# Nanobody swaps against the G39P N-terminal domain

The target is the N-terminal domain of the replicative helicase inhibitor G39P from Geobacillus.

Target sequence: MTKKETALLLKHIYALYPNNFPIDEDVLPAMIETWTEVLKDRKYEEIFERLVQYAKENRFPPTPADLCYKEIKPPYFEEYVHDPNAGEDW

Starting nanobody (VHH) sequence: QVQLVESGGGLVQPGGSLRLSCVASGFDLISLNDNWFRQAPGKEREFVAGVSWLRDTTYYADSVKGRFTVSRDDAKNTVYLQMNSLKPEDTGVYYCKRFFIEDFEPLWGQGTQVTVSS

Predicted complex (target, then binder):
Amino acid sequence: MTKKETALLLKHIYALYPNNFPIDEDVLPAMIETWTEVLKDRKYEEIFERLVQYAKENRFPPTPADLCYKEIKPPYFEEYVHDPNAGEDW
Amino acid sequence: QVQLVESGGGLVQPGGSLRLSCVASGFDLISLNDNWFRQAPGKEREFVAGVSWLRDTTYYADSVKGRFTVSRDDAKNTVYLQMNSLKPEDTGVYYCKRFFIEDFEPLWGQGTQVTVSS
């Protein structure tokens, strides 16, 4: 994600949680810098989608970690063709 | 480089109106703060009006509340100052000050003269 995309993300979080997301304008530049470092390898569209889903279920603003969906863990590139936790119903 | 171009100043009678513009050159610009300042001869530069990008709110010095309106057109990278009911005390050089996220440093325009005189 770029600095611009991070700034847009933070504005969306502020709009969703105006009383619980303590951004002031003096801190906002530093916040953009640090969040951009955490999210630099992520796509904005994916992180925004996670924000939307997070907000449906959570009353408090997310941390960067709450929005970072881990890449699918491929424990079995070549070793395993099905989920070892496969139940009958999911 | 981002550059600021101010326009819209001039000579006007008391009670008149002017609209100042501050255009930024560039693409995909986000300004965290857009402010207007003014400086009368022999006085210090003073805050007039501003807009916060984060809060989508406007702020005014008490001396201009109800007479001036600041606004922003993001598609044109432009900040406006609509000045109504102008008084001789409003005379001065008006500067825009804009804080773009790309640089994290404030940029100042060159200023535009506003003169309110009969």

The structures and the direction of every binding change described here were computed, and none has been confirmed by measurement.

## 1. S52->K

This mutant carried one swap in CDR2, S52->K, and it was about level with the running best, here the starting design, as a predicted binder. The binder's S52 had made a hydrogen bond to the target's E25, a loop residue. K52 replaced that with a salt bridge to E25 and also lay against its side chain. A positive charge suits an acidic partner, but S52 already satisfied E25 with a small polar group, which may be why the exchange came out even. The swap was not carried forward.

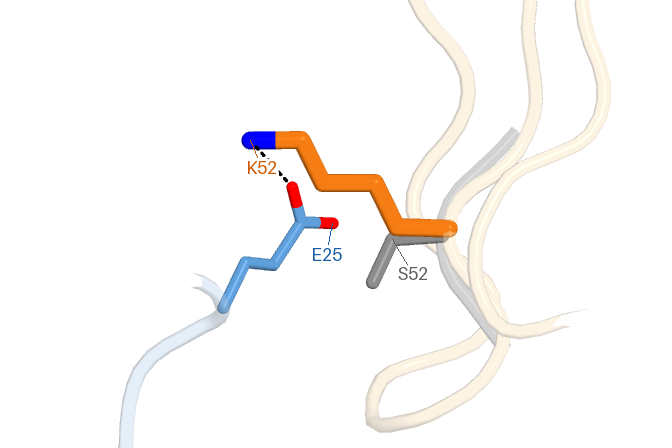
The S52->K swap beside the target's E25, with the old side chain in gray, the new one in orange and the target's residues in blue. Only one of the repeated predictions is pictured each time, with dashes for its possible hydrogen bonds; a bond that most other predictions lack is treated as absent in the text.

## 2. W53->Y

The next swap, W53->Y in CDR2, was strongly disfavored by the calculation. In the running best, W53 covered the target's A7, L8 and K11, all on one helix, and its backbone made a hydrogen bond to K11. For Y53 the model gave no placement worth trusting, so its contacts can't be described. Tyrosine is also aromatic, so an aromatic ring alone was evidently not enough in the model. Its smaller size probably left part of this helix surface uncovered. S52 and W53 both stayed as they were.

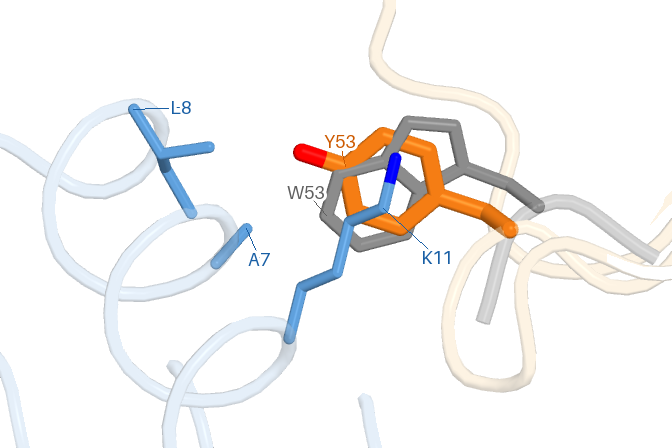
The W53->Y swap beside the target's A7, L8 and K11.

## 3. S52->N

Position 52 in CDR2 came up again, this time as S52->N, and this mutant was a poorer predicted binder than the running best. S52 had its hydrogen bond to the target's E25, while the modelled position of N52 was too uncertain to read. Asparagine is polar and can form hydrogen bonds too, so loss of polarity can't be the reason. The contacts leave this result unexplained. The running best kept S52.

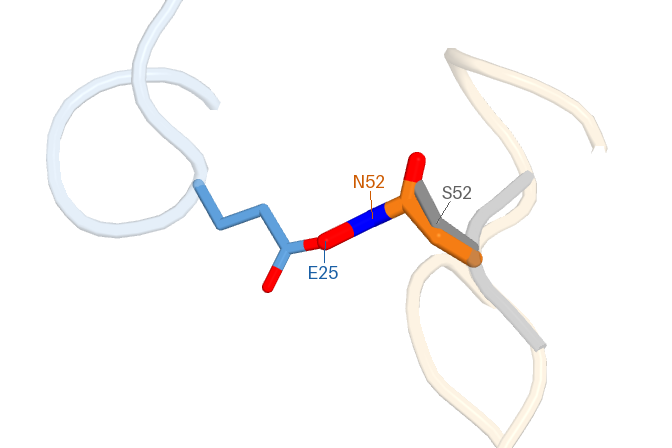
The S52->N swap beside the target's E25.

## 4. L54->E

In L54->E, a greasy CDR2 residue became an acidic one, and computed binding went down by a wide margin. L54 had been buried among the target's K11, Y14, I23 and L28, a mostly hydrophobic pocket with one lysine at its edge. No reliable pose came out for E54. The likely cause is the cost of placing a charge among nonpolar side chains, a cost that the nearby K11 did not appear to offset. The running best kept L54.

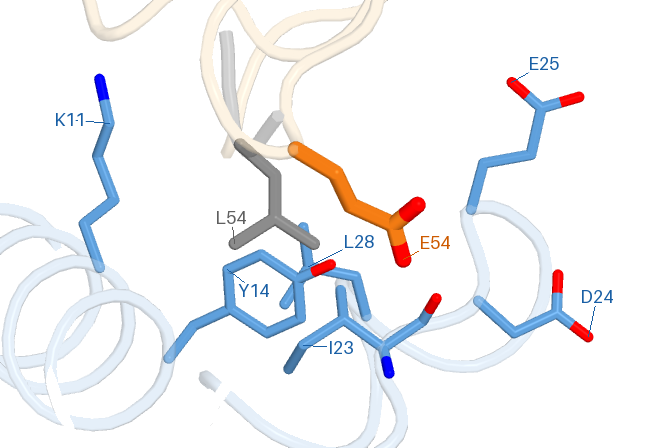
The L54->E swap beside the target's K11, Y14, I23, D24, E25 and L28.

## 5. I30->V

The swap I30->V trimmed a CDR1 side chain by one carbon, and the mutant was less likely to bind, by the model. I30 had touched two helix residues of the target, K4 and L8. V30 still reached K4 but lost L8. The shorter side chain probably gave up some hydrophobic contact, and L8 is the greasier of the two partners. I30 was retained.

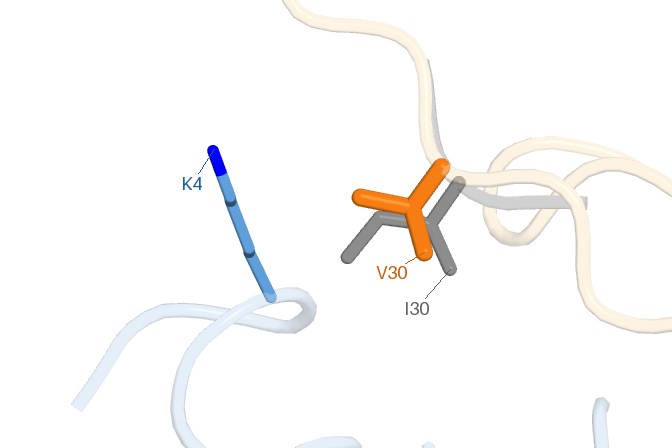
The I30->V swap beside the target's K4, with the old binder laid onto the new pose.

## 6. I101->V

Here the same kind of trim was made in CDR3, as I101->V, and the mutant was a better predicted binder than the running best. I101 had rested on the target's K3 and I32. V101 kept K3, let go of I32 and settled against K4 instead. Both residues are hydrophobic, so the character of the contact hardly changed. The more compact side chain may simply have fitted better between the two lysines, whose long carbon chains can take nonpolar contact. This swap was carried forward, and the design with V101 became the running best.

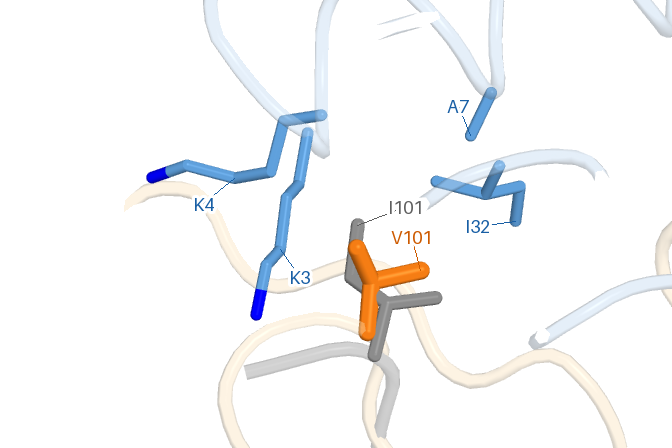
The I101->V swap beside the target's K3, K4, A7 and I32.

## 7. D28->W

D28->W put a large aromatic ring in CDR1 in place of an acid, and the calculation rated the mutant on a par with the running best. D28 had used its backbone to make a hydrogen bond to the target's K4. W28 kept that bond and added packing against K4. The backbone bond does not depend on the side chain, which may explain why so drastic a change cost so little. The added packing brought no predicted gain, and D28 stayed.

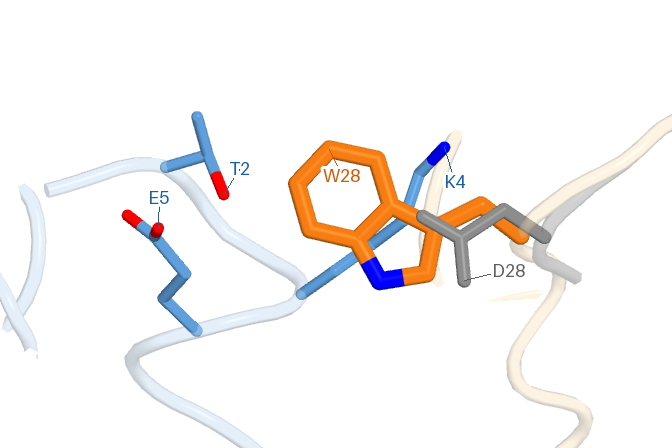
The D28->W swap beside the target's T2, K4 and E5.

## 8. L54->Q

With L54->Q, the CDR2 leucine gave way to a polar but uncharged side chain, and the mutant was much less likely to bind, by the model. The lost leucine had filled the space between the target's K11, Y14, I23 and L28. Q54 could not be placed with any confidence. Since glutamine carries no charge, charge alone can't account for the failures at this position. Polarity in a mainly greasy pocket is the more probable problem. L54 remained in the running best.

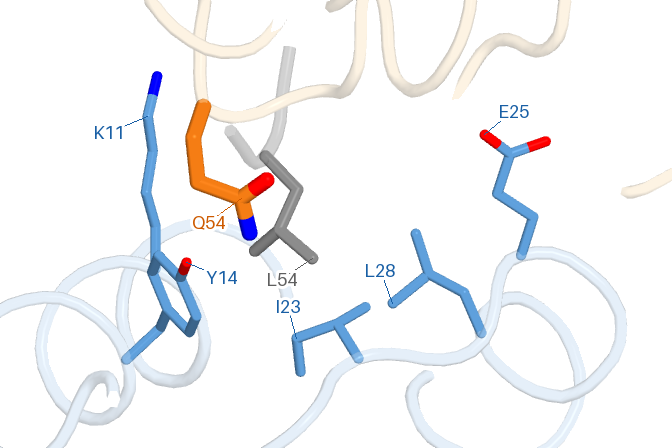
The L54->Q swap beside the target's K11, Y14, I23, E25 and L28.

## 9. W53->Q

W53->Q removed the CDR2 tryptophan's ring altogether, and the swap was heavily disfavored by the calculation. W53 had spread over the target's A7, L8 and K11, with its backbone bonded to K11. The model offered no dependable position for Q53. Glutamine is both smaller and more polar than tryptophan, so it probably could not replace that broad nonpolar cover. As with Y53, nothing smaller than tryptophan held up here. The swap was dropped.

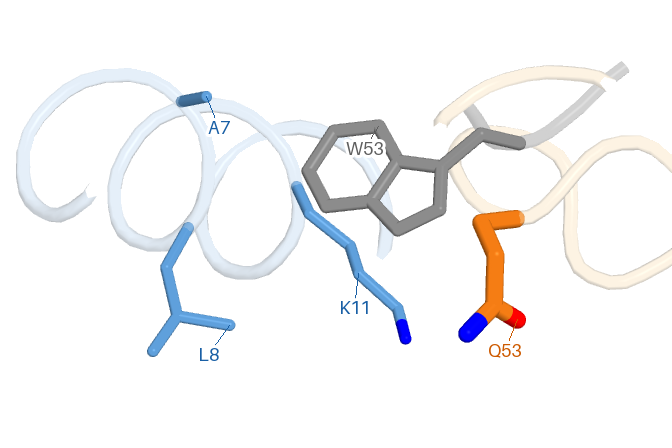
The W53->Q swap beside the target's A7, L8 and K11.

## 10. L54->K

The L54->K mutant placed a basic residue at the same CDR2 position, and it was a far poorer predicted binder than the running best. L54 had sat against the target's K11, Y14, I23 and L28, and K54 had no pose clear enough to interpret. A positive charge next to the target's K11 would be expected to meet some repulsion, and the rest of the pocket is mostly nonpolar. Acidic, neutral polar and basic side chains had now all done badly at position 54. Leucine stayed.

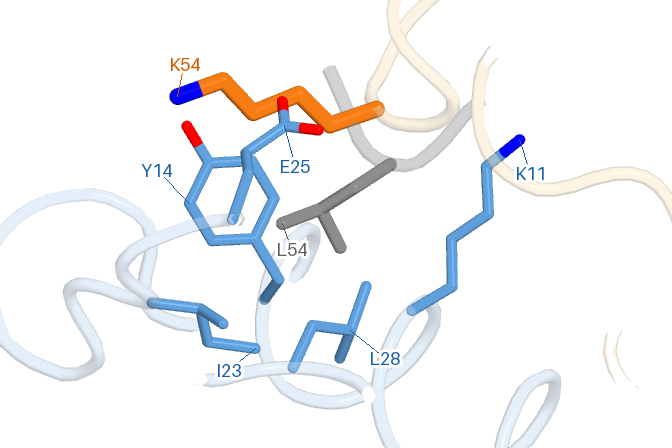
The L54->K swap beside the target's K11, Y14, I23, E25 and L28, with the variant laid onto the earlier design's pose.

## 11. L32->Q

L32->Q changed a hydrophobic CDR1 residue to a polar one, and computed binding fell sharply. L32 had packed against the target's L28 and I32, both greasy helix residues. Q32 stayed near L28 but lost I32. The surroundings moved as well: the binder's L54 lost L28, and V101 exchanged K3 and K4 for A7, while N33 gained contact with E25. A polar side chain was probably a poor match for this leucine and isoleucine pair. The running best kept L32.

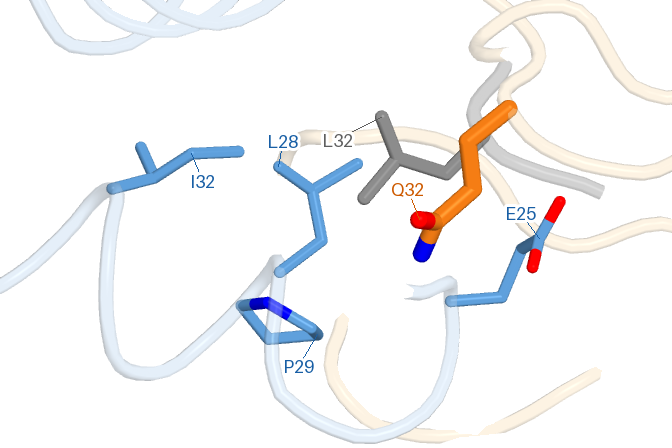
The L32->Q swap beside the target's E25, L28, P29 and I32.

## 12. I30->Q

At position 30 in CDR1, I30->Q made the mutant a poorer predicted binder than the running best. I30 had contacted the target's K4 and L8, and Q30 held on to K4 only, just as V30 had. Elsewhere, the binder's N33 gained a hydrogen bond to E25, but D28 exchanged its backbone bond to K4 for packing, and E102 no longer packed against K4. R72 also moved away from K11, a residue of like charge. The lost contact with L8, which favors nonpolar company, is the simplest explanation. I30 was kept.

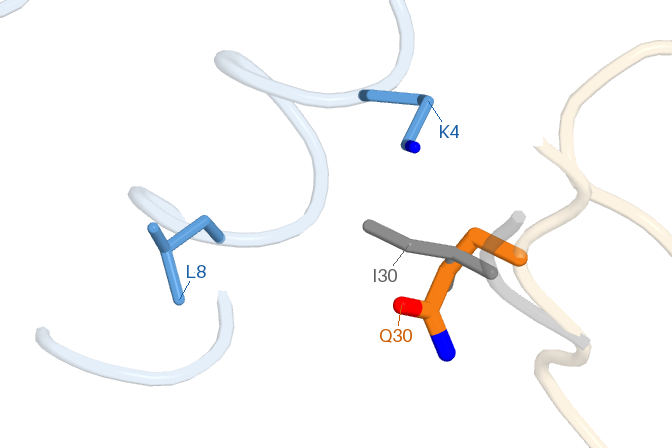
The I30->Q swap beside the target's K4 and L8.

## 13. L54->F

L54->F kept the CDR2 position hydrophobic but made it larger and aromatic, and predicted binding was essentially unchanged. F54 held all four of leucine's partners on the target, K11, Y14, I23 and L28, and added L10. This fits the idea that the pocket asks for a nonpolar side chain. The extra contact did not translate into a computed advantage, perhaps because leucine already filled the space well. The running best stayed with L54.

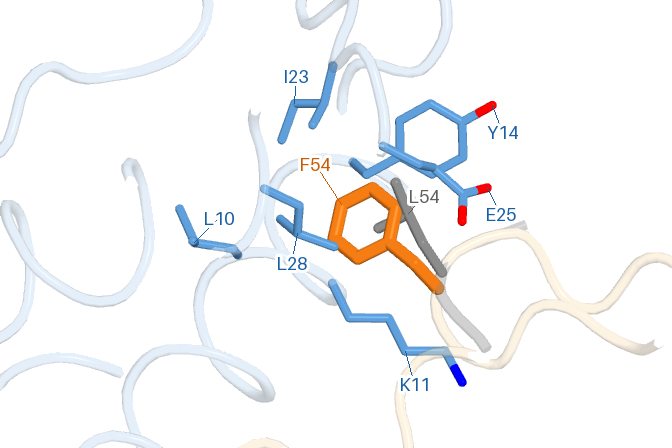
The L54->F swap beside the target's L10, K11, Y14, I23, E25 and L28.

## 14. I30->W

The I30->W swap took CDR1 position 30 in the opposite direction, to a much bulkier side chain, and the mutant was less likely to bind, by the model. W30 still touched both of the target's K4 and L8, so direct contact was not what went missing. Around it, N33 gained packing and a hydrogen bond with E25, and V101 reached I32. Against that, the binder's E102 lost both its packing and its salt bridge with K4. The bulk of the ring may have come at the expense of that charge pair. I30 held its place.

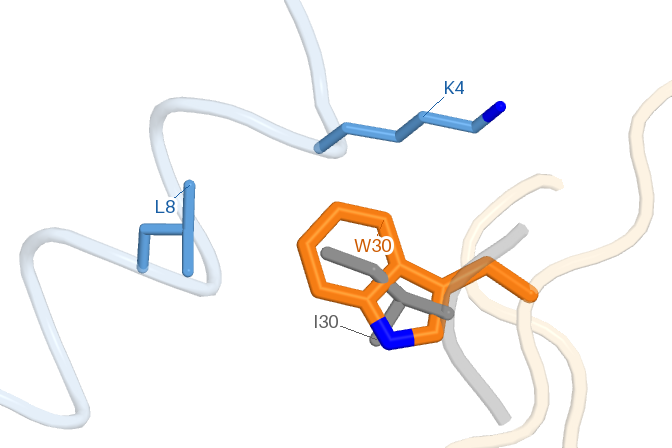
The I30->W swap beside the target's K4 and L8.

## 15. V101->S

V101->S replaced the CDR3 valine with a small polar residue, and the swap was disfavored by the calculation. V101 had packed on the target's K3 and K4, whereas S101 only grazed K3, K4, A7 and I32. N33 gained a hydrogen bond to E25, but D28 lost its backbone bond to K4, L54 lost L28 and E102 stopped packing on K4. Serine has little nonpolar surface to offer, which probably explains the weaker contact. V101 remained.

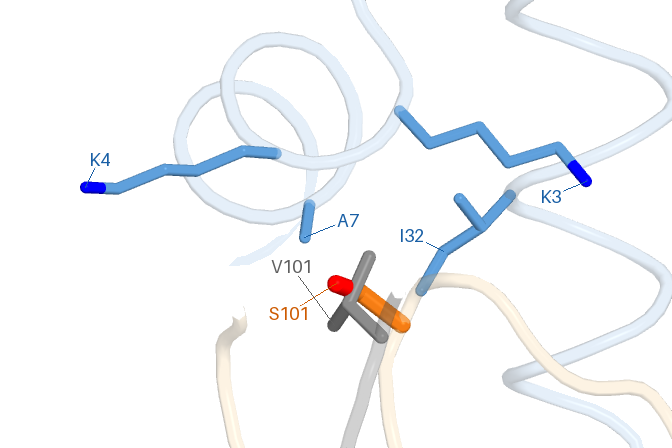
The V101->S swap beside the target's K3, K4, A7 and I32.

## 16. R55->K

With R55->K, one basic CDR2 residue replaced another, and computed binding went up relative to the running best. On paper R55 had more to lose: its side chain packed on the target's Y14, made hydrogen bonds to Y14 and to the backbone of I23, and formed a salt bridge with E25. K55 kept only the packing on Y14. Nearby, the binder's S52 began to pack on E25, and L54 left L28 for D24. Those small gains don't clearly outweigh the losses, so the contacts don't explain the improvement. The swap was carried forward, and the running best now held both V101 and K55.

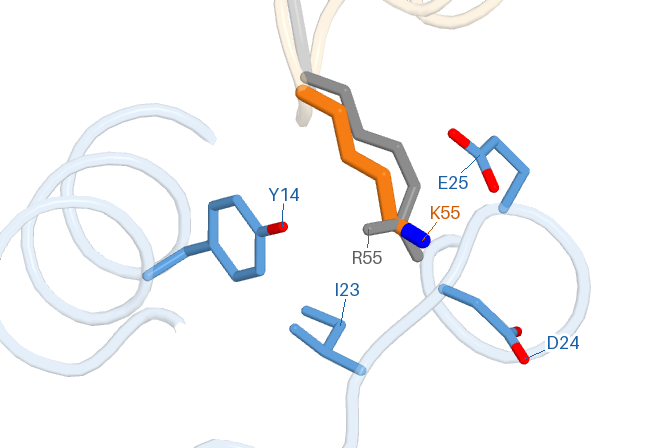
The R55->K swap beside the target's Y14, I23, D24 and E25.

## 17. F104->I

F104->I exchanged a CDR3 aromatic for a smaller aliphatic residue, and the mutant was a poorer predicted binder than the running best. F104 had lain across the target's K3, P29, I32 and E33, while I104 kept no lasting contact with the target. D28 gained a salt bridge with K4 and L54 returned to L28, but E102 lost its own salt bridge with K4, S52 stopped packing on E25 and L54 left D24. Isoleucine is also hydrophobic, so the loss probably reflects phenylalanine's greater reach. F104 stayed.

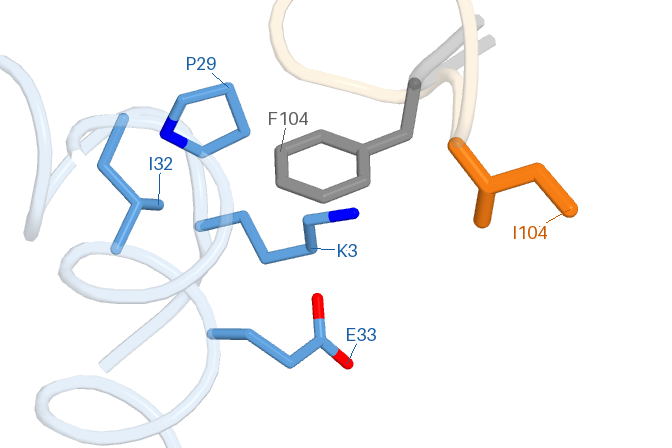
The F104->I swap beside the target's K3, P29, I32 and E33.

The overall best was therefore the starting nanobody with two swaps, I101->V and R55->K. It was a far better predicted binder than the start, though its modelled interface deserves only moderate confidence.

Final nanobody sequence: QVQLVESGGGLVQPGGSLRLSCVASGFDLISLNDNWFRQAPGKEREFVAGVSWLKDTTYYADSVKGRFTVSRDDAKNTVYLQMNSLKPEDTGVYYCKRFFVEDFEPLWGQGTQVTVSS

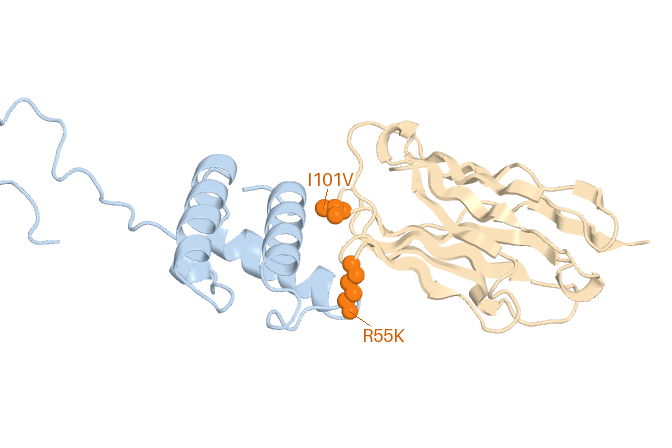
The whole final complex, with the target in pale blue, the binder in pale orange and the side chains that differ from the start as orange spheres.

## What this target wants from a binder

The predictions favor a binder that lays nonpolar side chains over the target's helices and keeps polar groups for the edges. The binder's CDR2 carries much of this. Position 53 favored tryptophan over the target's A7, L8 and K11, and both smaller replacements, Y and Q, fared far worse. Position 54 needs a hydrophobic side chain near K11, Y14 and I23: L and F came out level, while E, Q and K all failed badly.

In CDR1, L32 suits the greasy pair L28 and I32, and the one polar swap tried there was costly. Position 30 favored isoleucine, since V, Q and W were all worse, although W kept the same direct contacts. In CDR3, a compact nonpolar residue was favored at position 101, with V ahead of I and S behind V. F104 did better than isoleucine across K3, P29, I32 and E33.

Charge and polarity matter around E25 and K4. At position 52, S and K were equally acceptable opposite E25, but N was worse for no clear reason. At position 28, D and W came out level, which fits a contact with K4 made through the backbone. Lysine was preferred to arginine at position 55, though the contacts don't show why. The binder's D56 and E102 form modelled salt bridges with K11 and K4, and F99 packs on P29. None of these three was varied, so their importance is only inferred.

What the predictions advise against is polar or charged side chains in the pocket around position 54, loss of size at W53 or F104, and judging a swap by its number of contacts alone. R55->K lost several and still improved, while L54->F gained one and did not.